# Substitutions in a minibinder against an FeS cluster biogenesis domain

The target was an FeS cluster biogenesis domain-containing protein from the Terrabacteria group.

Target sequence: MIWGVKLITITETAAGKLKGILDEEGQPEAALRVIVVPSGQGAQYMLALEDAPKSDDLVLSENGVRVVVDTDSLPLLDGAEIDYADSLDRSGFVISNPNIAPTGGGCACGGNCGCGAAH

Starting binder sequence: SNLRAMFVLLTPKGRFIWTVEVVLKSGITFFRNVEAKSLDEGVRLMERWFDELIAEAKSESERREIEEAKRVFLERAELMRKVAEEKLARKQ

In silico complex, binder last:
């Protein structure tokens, strides 16, 4: 029992895009396995369609998308969020992961940019 | 490395949906999403994109940062190729 672990989340926007992809593949009931390939300065993520989760996998439901995570990957994904950027010049999946800090000075706006600071 | 994010969605029908984000020390961000029919095609499309960024770099420092991000991208793409081969080769 993996009680108390704060797991990966998927925004409504990202879930909608993923559901669209599952529909295009003809597999609306398939789950999405999240694979993390860690590095010293960041992580790489692979999502693959999964129809047969293993007995030791964790299976979640986020906004109608089933997500499958290996137990070995859980510490790296705790609190991570999958979103979809939908602007004209930034269209694609993005992952926010508190276990892997982004480079650069992202939250310089003083309190409403979502960096988690209560300043 | 300035390669902040690298995301690939693999589908059974052979679709590879990539997202790559590069963030320079200046805070300038480059973002690319592509869909390809193979991992190799996705890598080639991203390599071309990196080369365009390098050609358009406005300083030697910026150029070096983008070149380093390209190198890291290629290293990580090879790791993803091995993972994709293992995942696609499984019959169960």
């Amino acid at each position: 029992m993996i009680w108390g672990v704060k797991l990966i989340t998927i925004t409504e926007t990202a879930a909608g895009k993923l559901k669209g992809i599952l529909d295009e593949e003809g597999q609306p009931e398939a789950a999405l396995r999240v694979i993390v390939v860690p590095s010293g300065q960041g992580a790489q993520y692979m999502l693959a369609l999964e129809d047969a989760p293993k007995s030791d996998d964790l299976v979640l439901s986020e906004n109608g998308v089933r997500v499958v995570v290996d137990t070995d990957s859980l510490p790296l994904l705790d609190g991570a969020e999958i979103d979809y950027a939908d602007s004209l010049d930034r269209s694609g999946f993005v992952i926010s992961n508190p276990n892997i800090a982004p480079t650069g000075g992202g939250c310089a706006c003083g309190g409403n940019c979502g960096c988690g600071a209560a300043h | 490395s300035n390669l902040r994010a690298m995301f690939v969605l693999l589908t059974p029908k052979g679709r590879f949906i990539w997202t790559v984000e590069v963030v320079l020390k200046s805070g300038i961000t480059f973002f690319r999403n592509v869909e390809a029919k193979s991992l190799d095609e996705g890598v080639r499309l991203m390599e071309r994109w990196f080369d365009e960024l390098i050609a358009e770099a406005k300083s030697e420092s910026e150029r070096r940062e983008i070149e380093e991000a390209k190198r890291v991208f290629l290293e990580r793409a090879e790791l993803m190729r091995k993972v994709a081969e293992e995942k696609l080769a499984r019959k169960q």

All structures and changes in binding were predicted computationally, and none was confirmed by measurement.

## Candidate 1: S1→N

S1, in the binder's N-terminal loop, made a hydrogen bond through its backbone to target Q41. The substitution S1→N was predicted to be neutral and was not kept. The asparagine only grazed Q41, which suggested that the original bond contributed little.

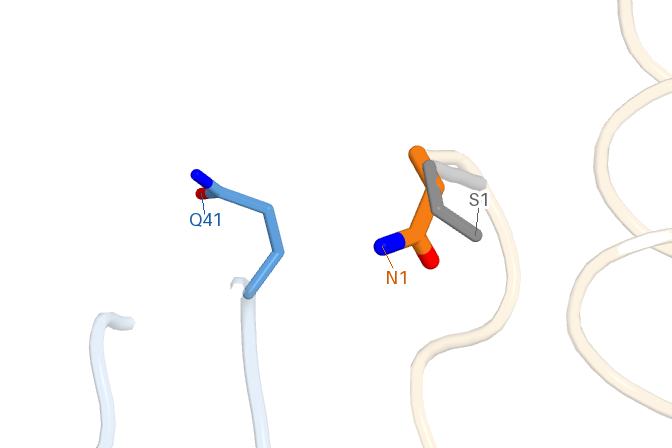
S1→N beside target Q41, with the old side chain in gray, the new one in orange and the target in blue. These views use one predicted model apiece and draw its polar contacts as dashes; the text goes by what most predictions agree on, which may be fewer bonds.

## Candidate 2: L9→K + I17→E

On the binder's first strand, L9 rested against target L47, while I17 on the second strand lightly brushed target I21. Together, the substitutions were predicted to diminish binding greatly and were discarded. No reliable bound arrangement emerged. Placing charges against nonpolar side chains probably carried a cost in lost hydration, although neither change was tested alone.

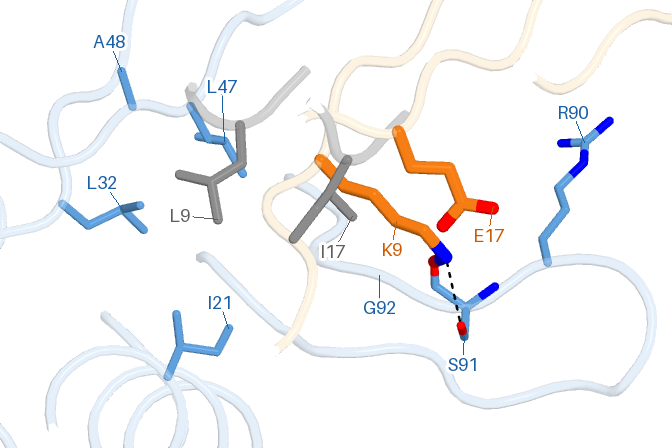
L9→K + I17→E with surrounding target residues, including I21, L32 and L47.

## Candidate 3: L9→G + F31→Q

Binder L9 contacted target L47, and binder F31, on the third strand, lay across target R90, S91, G92 and V94. Predicted affinity decreased sharply with this pair, so the starting design was retained. The complex could not be modelled with confidence. Glycine removes a side chain and tends to destabilize strands, while glutamine replaces a broad aromatic surface with a polar group; either could have caused the loss.

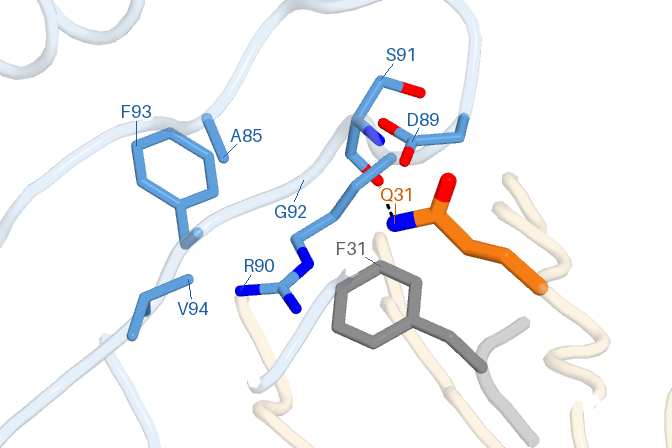
F31→Q with nearby target residues, including R90, S91, G92 and V94.

## Candidate 4: M6→Y + T19→I

M6, on the binder's first strand, leaned on target Q44 and shared a backbone hydrogen bond with target Y45. On the second strand, binder T19 hydrogen-bonded to the backbone of target F93. The candidate was predicted to bind more weakly and was set aside. Its placement was too uncertain to assign contacts. Tyrosine's bulk or the exchange of a hydroxyl for a larger nonpolar group may have been responsible.

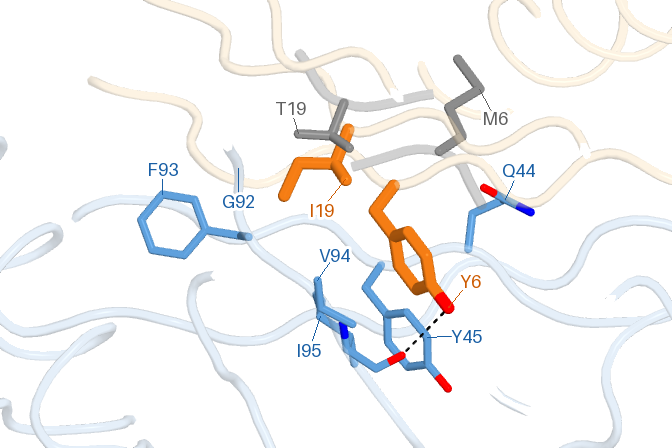
M6→Y + T19→I with nearby target residues, including Q44, Y45 and F93.

## Candidate 5: S1→D

This substitution placed a negative charge at binder S1, whose backbone bonded to target Q41. Predicted affinity was essentially unchanged, and serine stayed. The aspartate's backbone bonded instead to that of target G104. The terminus appeared able to change partners at little cost.

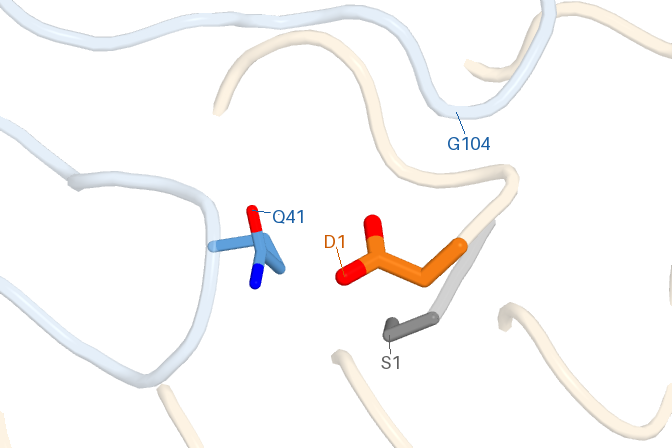
S1→D with target Q41 and G104.

## Candidate 6: M6→L

Leucine replaced binder M6, which touched target Q44 and paired with the backbone of target Y45. The candidate was comparable to the starting design by the score and was not adopted. L6 preserved both interactions and added a hydrogen bond from its backbone to Q44. Main-chain pairing, available to either residue, probably mattered more here than side-chain shape.

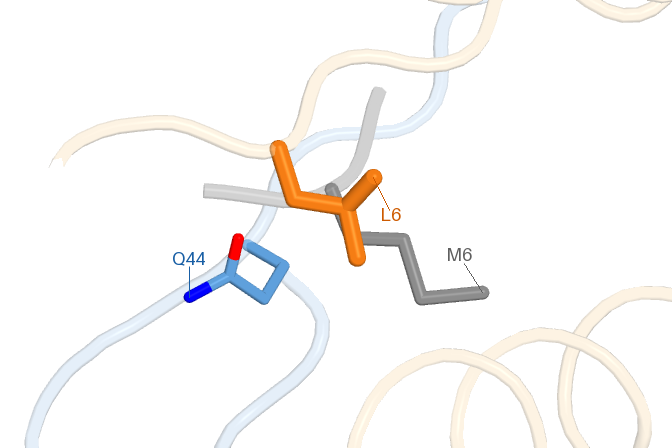
M6→L beside target Q44.

## Candidate 7: R4→F + T11→I

Both positions lay on the binder's first strand. R4 had marginal contact with target P102 and T103, whereas T11 hydrogen-bonded to target E25 and sat against E25 and L49. The pair was predicted to be neutral and was not retained.

F4 only skimmed target T103 and G104. I11, lacking a hydroxyl, gave up the E25 bond and met target M46. Binder R15 gained contact with target I21, while binder M6, F7 and K13 lost some interactions. These gains and losses may have cancelled.

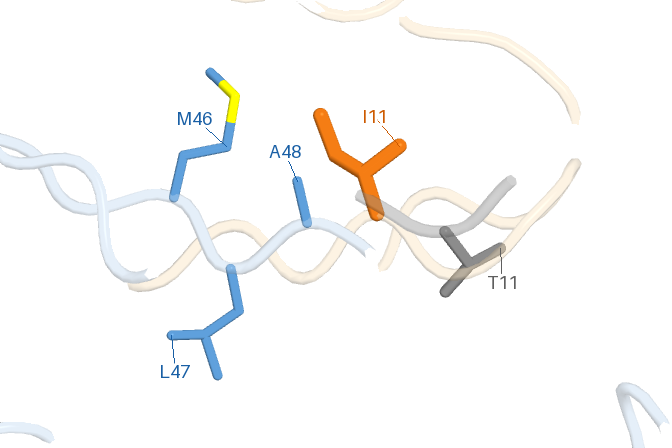
T11→I with target M46, L47 and A48, the old binder superimposed on the new pose.

## Candidate 8: T11→N

Binder T11, the neighbor of target E25 and L49, was exchanged for another polar residue. Predicted binding was about the same, and threonine was kept. The binder shifted, leaving N11 only just in reach of L49. Binder K13 lost its hydrogen bonds to target E24 and E25, while binder I17 gained contact with target F93. The polar network around this position therefore seemed replaceable.

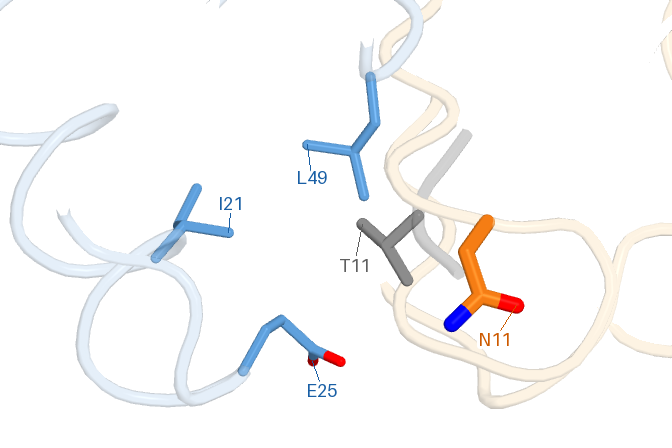
T11→N with target I21, E25 and L49.

## Candidate 9: R15→D

R15, on the binder's second strand, formed salt bridges with E24 and E25 on a target helix. Reversing its charge was predicted to be deleterious, and the starting design remained the best design so far. No dependable model of the complex resulted. Aspartate would forfeit both bridges and face acidic side chains, making unfavorable electrostatics the likely cause.

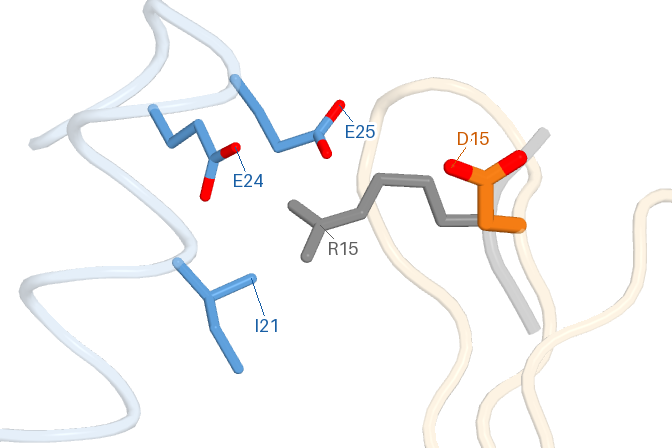
R15→D with target I21, E24 and E25.

## Candidate 10: F7→N

F7, on the binder's first strand, lay among target Y45, L47, F93 and I95. F7→N was predicted to boost binding greatly, and this candidate became the best design so far.

N7 still touched Y45 and I95 and formed a hydrogen bond to the backbone of F93. Binder L9 now also reached target L49 and F93, and binder T11 reached target I21, although hydrogen bonds from binder K13 and T19 to the target backbone were lost. The smaller amide probably satisfied a main-chain polar group while letting the strand settle more closely. A site lined with hydrophobic side chains can thus still favor a polar residue.

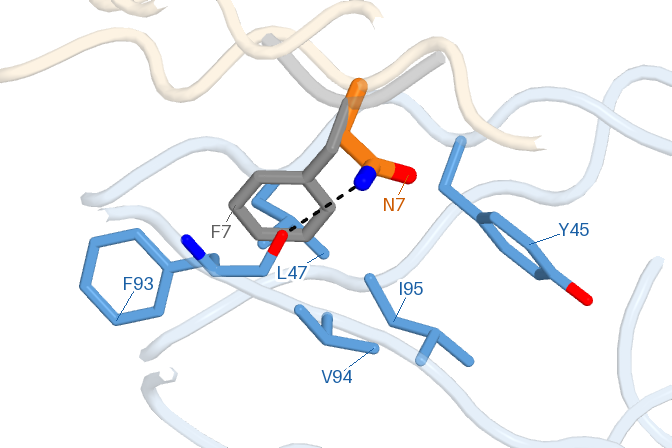
F7→N with target Y45, L47, F93, V94 and I95.

## Candidate 11: K87→F + R90→F

On the binder's second helix, K87 touched target I35 and formed salt bridges with target D70 and D72; binder R90 scarcely reached target K54. The double substitution left predicted affinity about level with the best design so far and was not carried forward. F87 settled against target R33, I35, M46 and A48, while F90 found no lasting partner. New packing may have offset the lost bridges, but the effects of the two changes could not be separated.

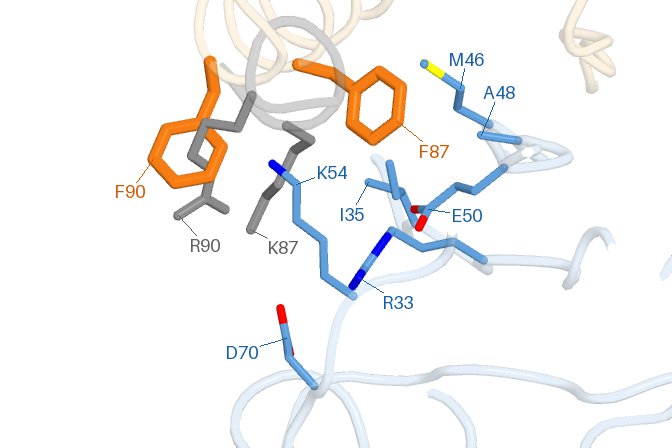
K87→F + R90→F with nearby target residues, including R33, I35, M46, K54 and D70.

## Candidate 12: A5→N + K91→R

A5, on the binder's first strand, had no persistent target contact. K91, on its second helix, touched target E50 and sat near the like-charged target R33. The candidate was predicted to bind more tightly, and both substitutions were carried forward with F7→N.

N5 contacted target V94, and R91 formed a salt bridge with target D57 while remaining close to R33. Binder N7 also gained packing against target F93. Either the added strand contact or the longer reach of arginine could have helped, but neither was isolated.

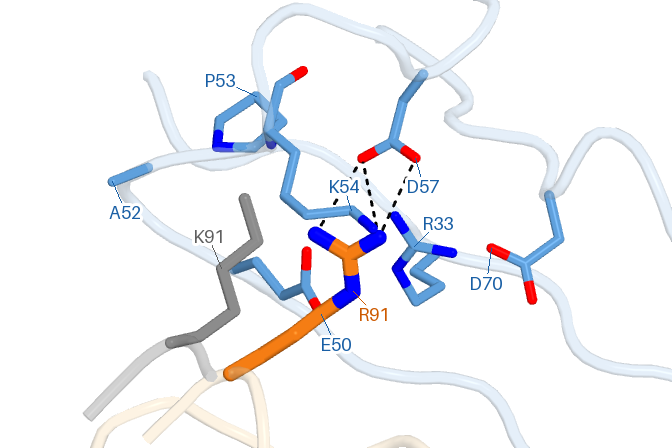
K91→R with nearby target residues, including R33, E50 and D57.

## Candidate 13: M6→F

An aromatic ring was introduced at binder M6, which still contacted target Q44 and the backbone of Y45. The change was predicted to be neutral, so methionine stayed. F6 maintained both interactions, again consistent with a mainly backbone role. This tolerance made bulk alone a less likely explanation for M6→Y + T19→I, pointing instead toward the tyrosine hydroxyl or T19→I, though the background design differed.

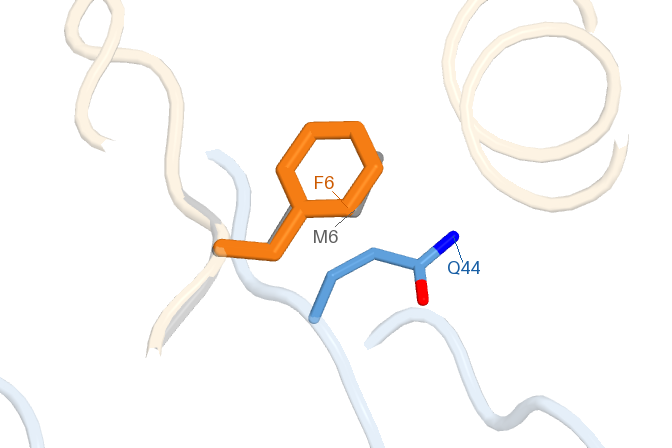
M6→F beside target Q44.

## Candidate 14: R15→K

Lysine preserved the positive charge of binder R15, which bridged to target E24 and E25. By the score, the candidate was equivalent to the best design so far, and it was not adopted. K15 kept only the bridge to E25. Taken with R15→D, this suggested that the sign of the charge mattered more than engaging both glutamates.

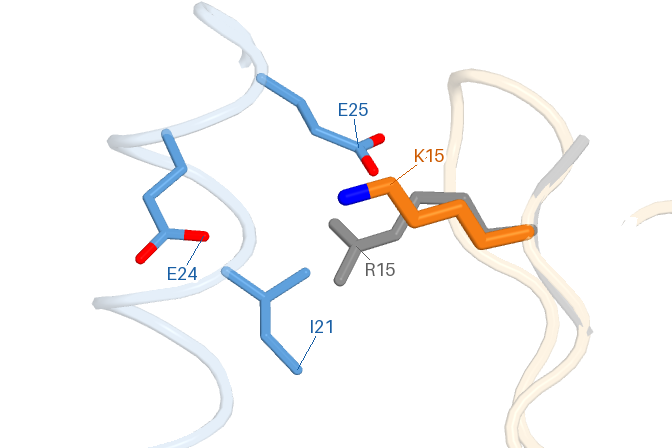
R15→K with target I21, E24 and E25.

## Candidate 15: K87→L

In the best design so far, the binder's helical K87 touched target I35 and formed a salt bridge with target D70. K87→L was predicted to be beneficial and was kept.

Leucine surrendered the bridge but nestled against both I35 and target M46. Elsewhere, binder T11 and P12 traded packing against target E25 for I21 and L22, respectively. A compact nonpolar side chain probably suited the I35 and M46 patch better than lysine. Phenylalanine had reached this patch without a net gain, perhaps because of its shape, the accompanying R90→F or the different background.

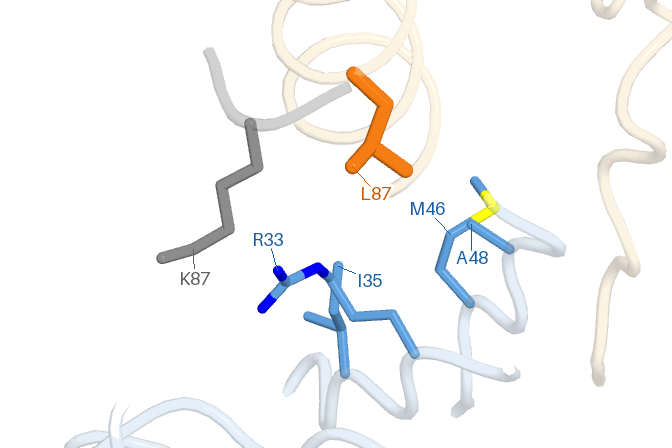
K87→L with target R33, I35, M46 and A48, the old binder superimposed on the new pose.

## Candidate 16: L9→Y

On the binder's first strand, L9 was by now surrounded by target L18, L47, L49 and F93. Predicted affinity decreased with tyrosine, and leucine was retained. Y9 touched target I21, L47, A48 and L49 but no longer L18 or F93, and nearby binder N7 lost its packing against target F93 and I95. The larger, more polar ring probably fitted the pocket poorly and disturbed the strand.

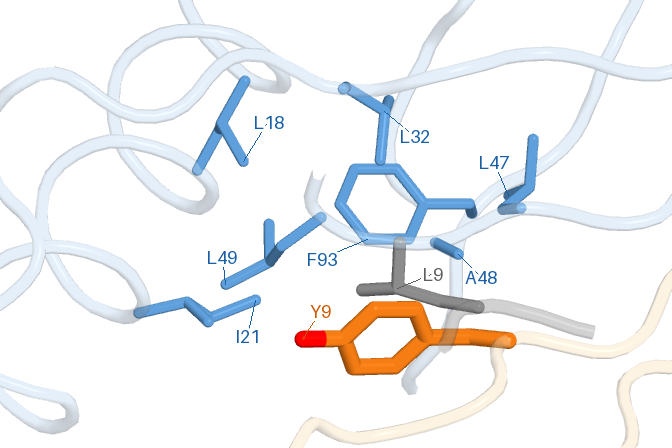
L9→Y with surrounding target residues, including L18, I21, L47, L49 and F93.

## Final design: A5→N + F7→N + K87→L + K91→R

Candidate 15 was the best overall and was far superior to the starting design by the score. Its interface was modelled with confidence.

Final binder sequence: SNLRNMNVLLTPKGRFIWTVEVVLKSGITFFRNVEAKSLDEGVRLMERWFDELIAEAKSESERREIEEAKRVFLERAELMRKVAEELLARRQ

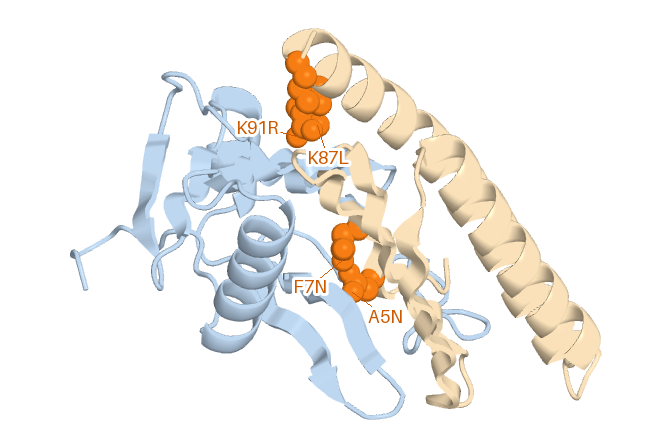
The whole final complex, with the target in pale blue, the binder in pale orange and side chains that differ from the start as orange spheres.

The predictions favored a binder whose first strand paired, through the backbones of residues 6, 8 and 10, with target Y45, L47 and L49. Along that strand, they preferred asparagine over phenylalanine at position 7, where it bonded to the backbone of target F93, and leucine at position 9, in the pocket of target L18, L47, L49 and F93.

Around this core, they favored a positive side chain at binder position 15, facing target E24 and E25, and a compact hydrophobic one at 87, which joined binder M80 and V83 over target I35, V37 and M46. Binder F31 covered target R90 to G92 and V94, and binder E21 bridged to target R90, though neither contribution was isolated. Binder N5 and R91 were favored as a pair; in the final model R91 bonded to the backbone of target L49 rather than to D57, so their roles remained uncertain.

Binder positions 1, 6 and 11 tolerated several changes without predicted gain. The predictions disfavored an acidic residue at 15, tyrosine at 9 and M6→Y + T19→I, and most strongly the pairs that put charges at 9 and 17 or removed hydrophobic side chains from 9 and 31.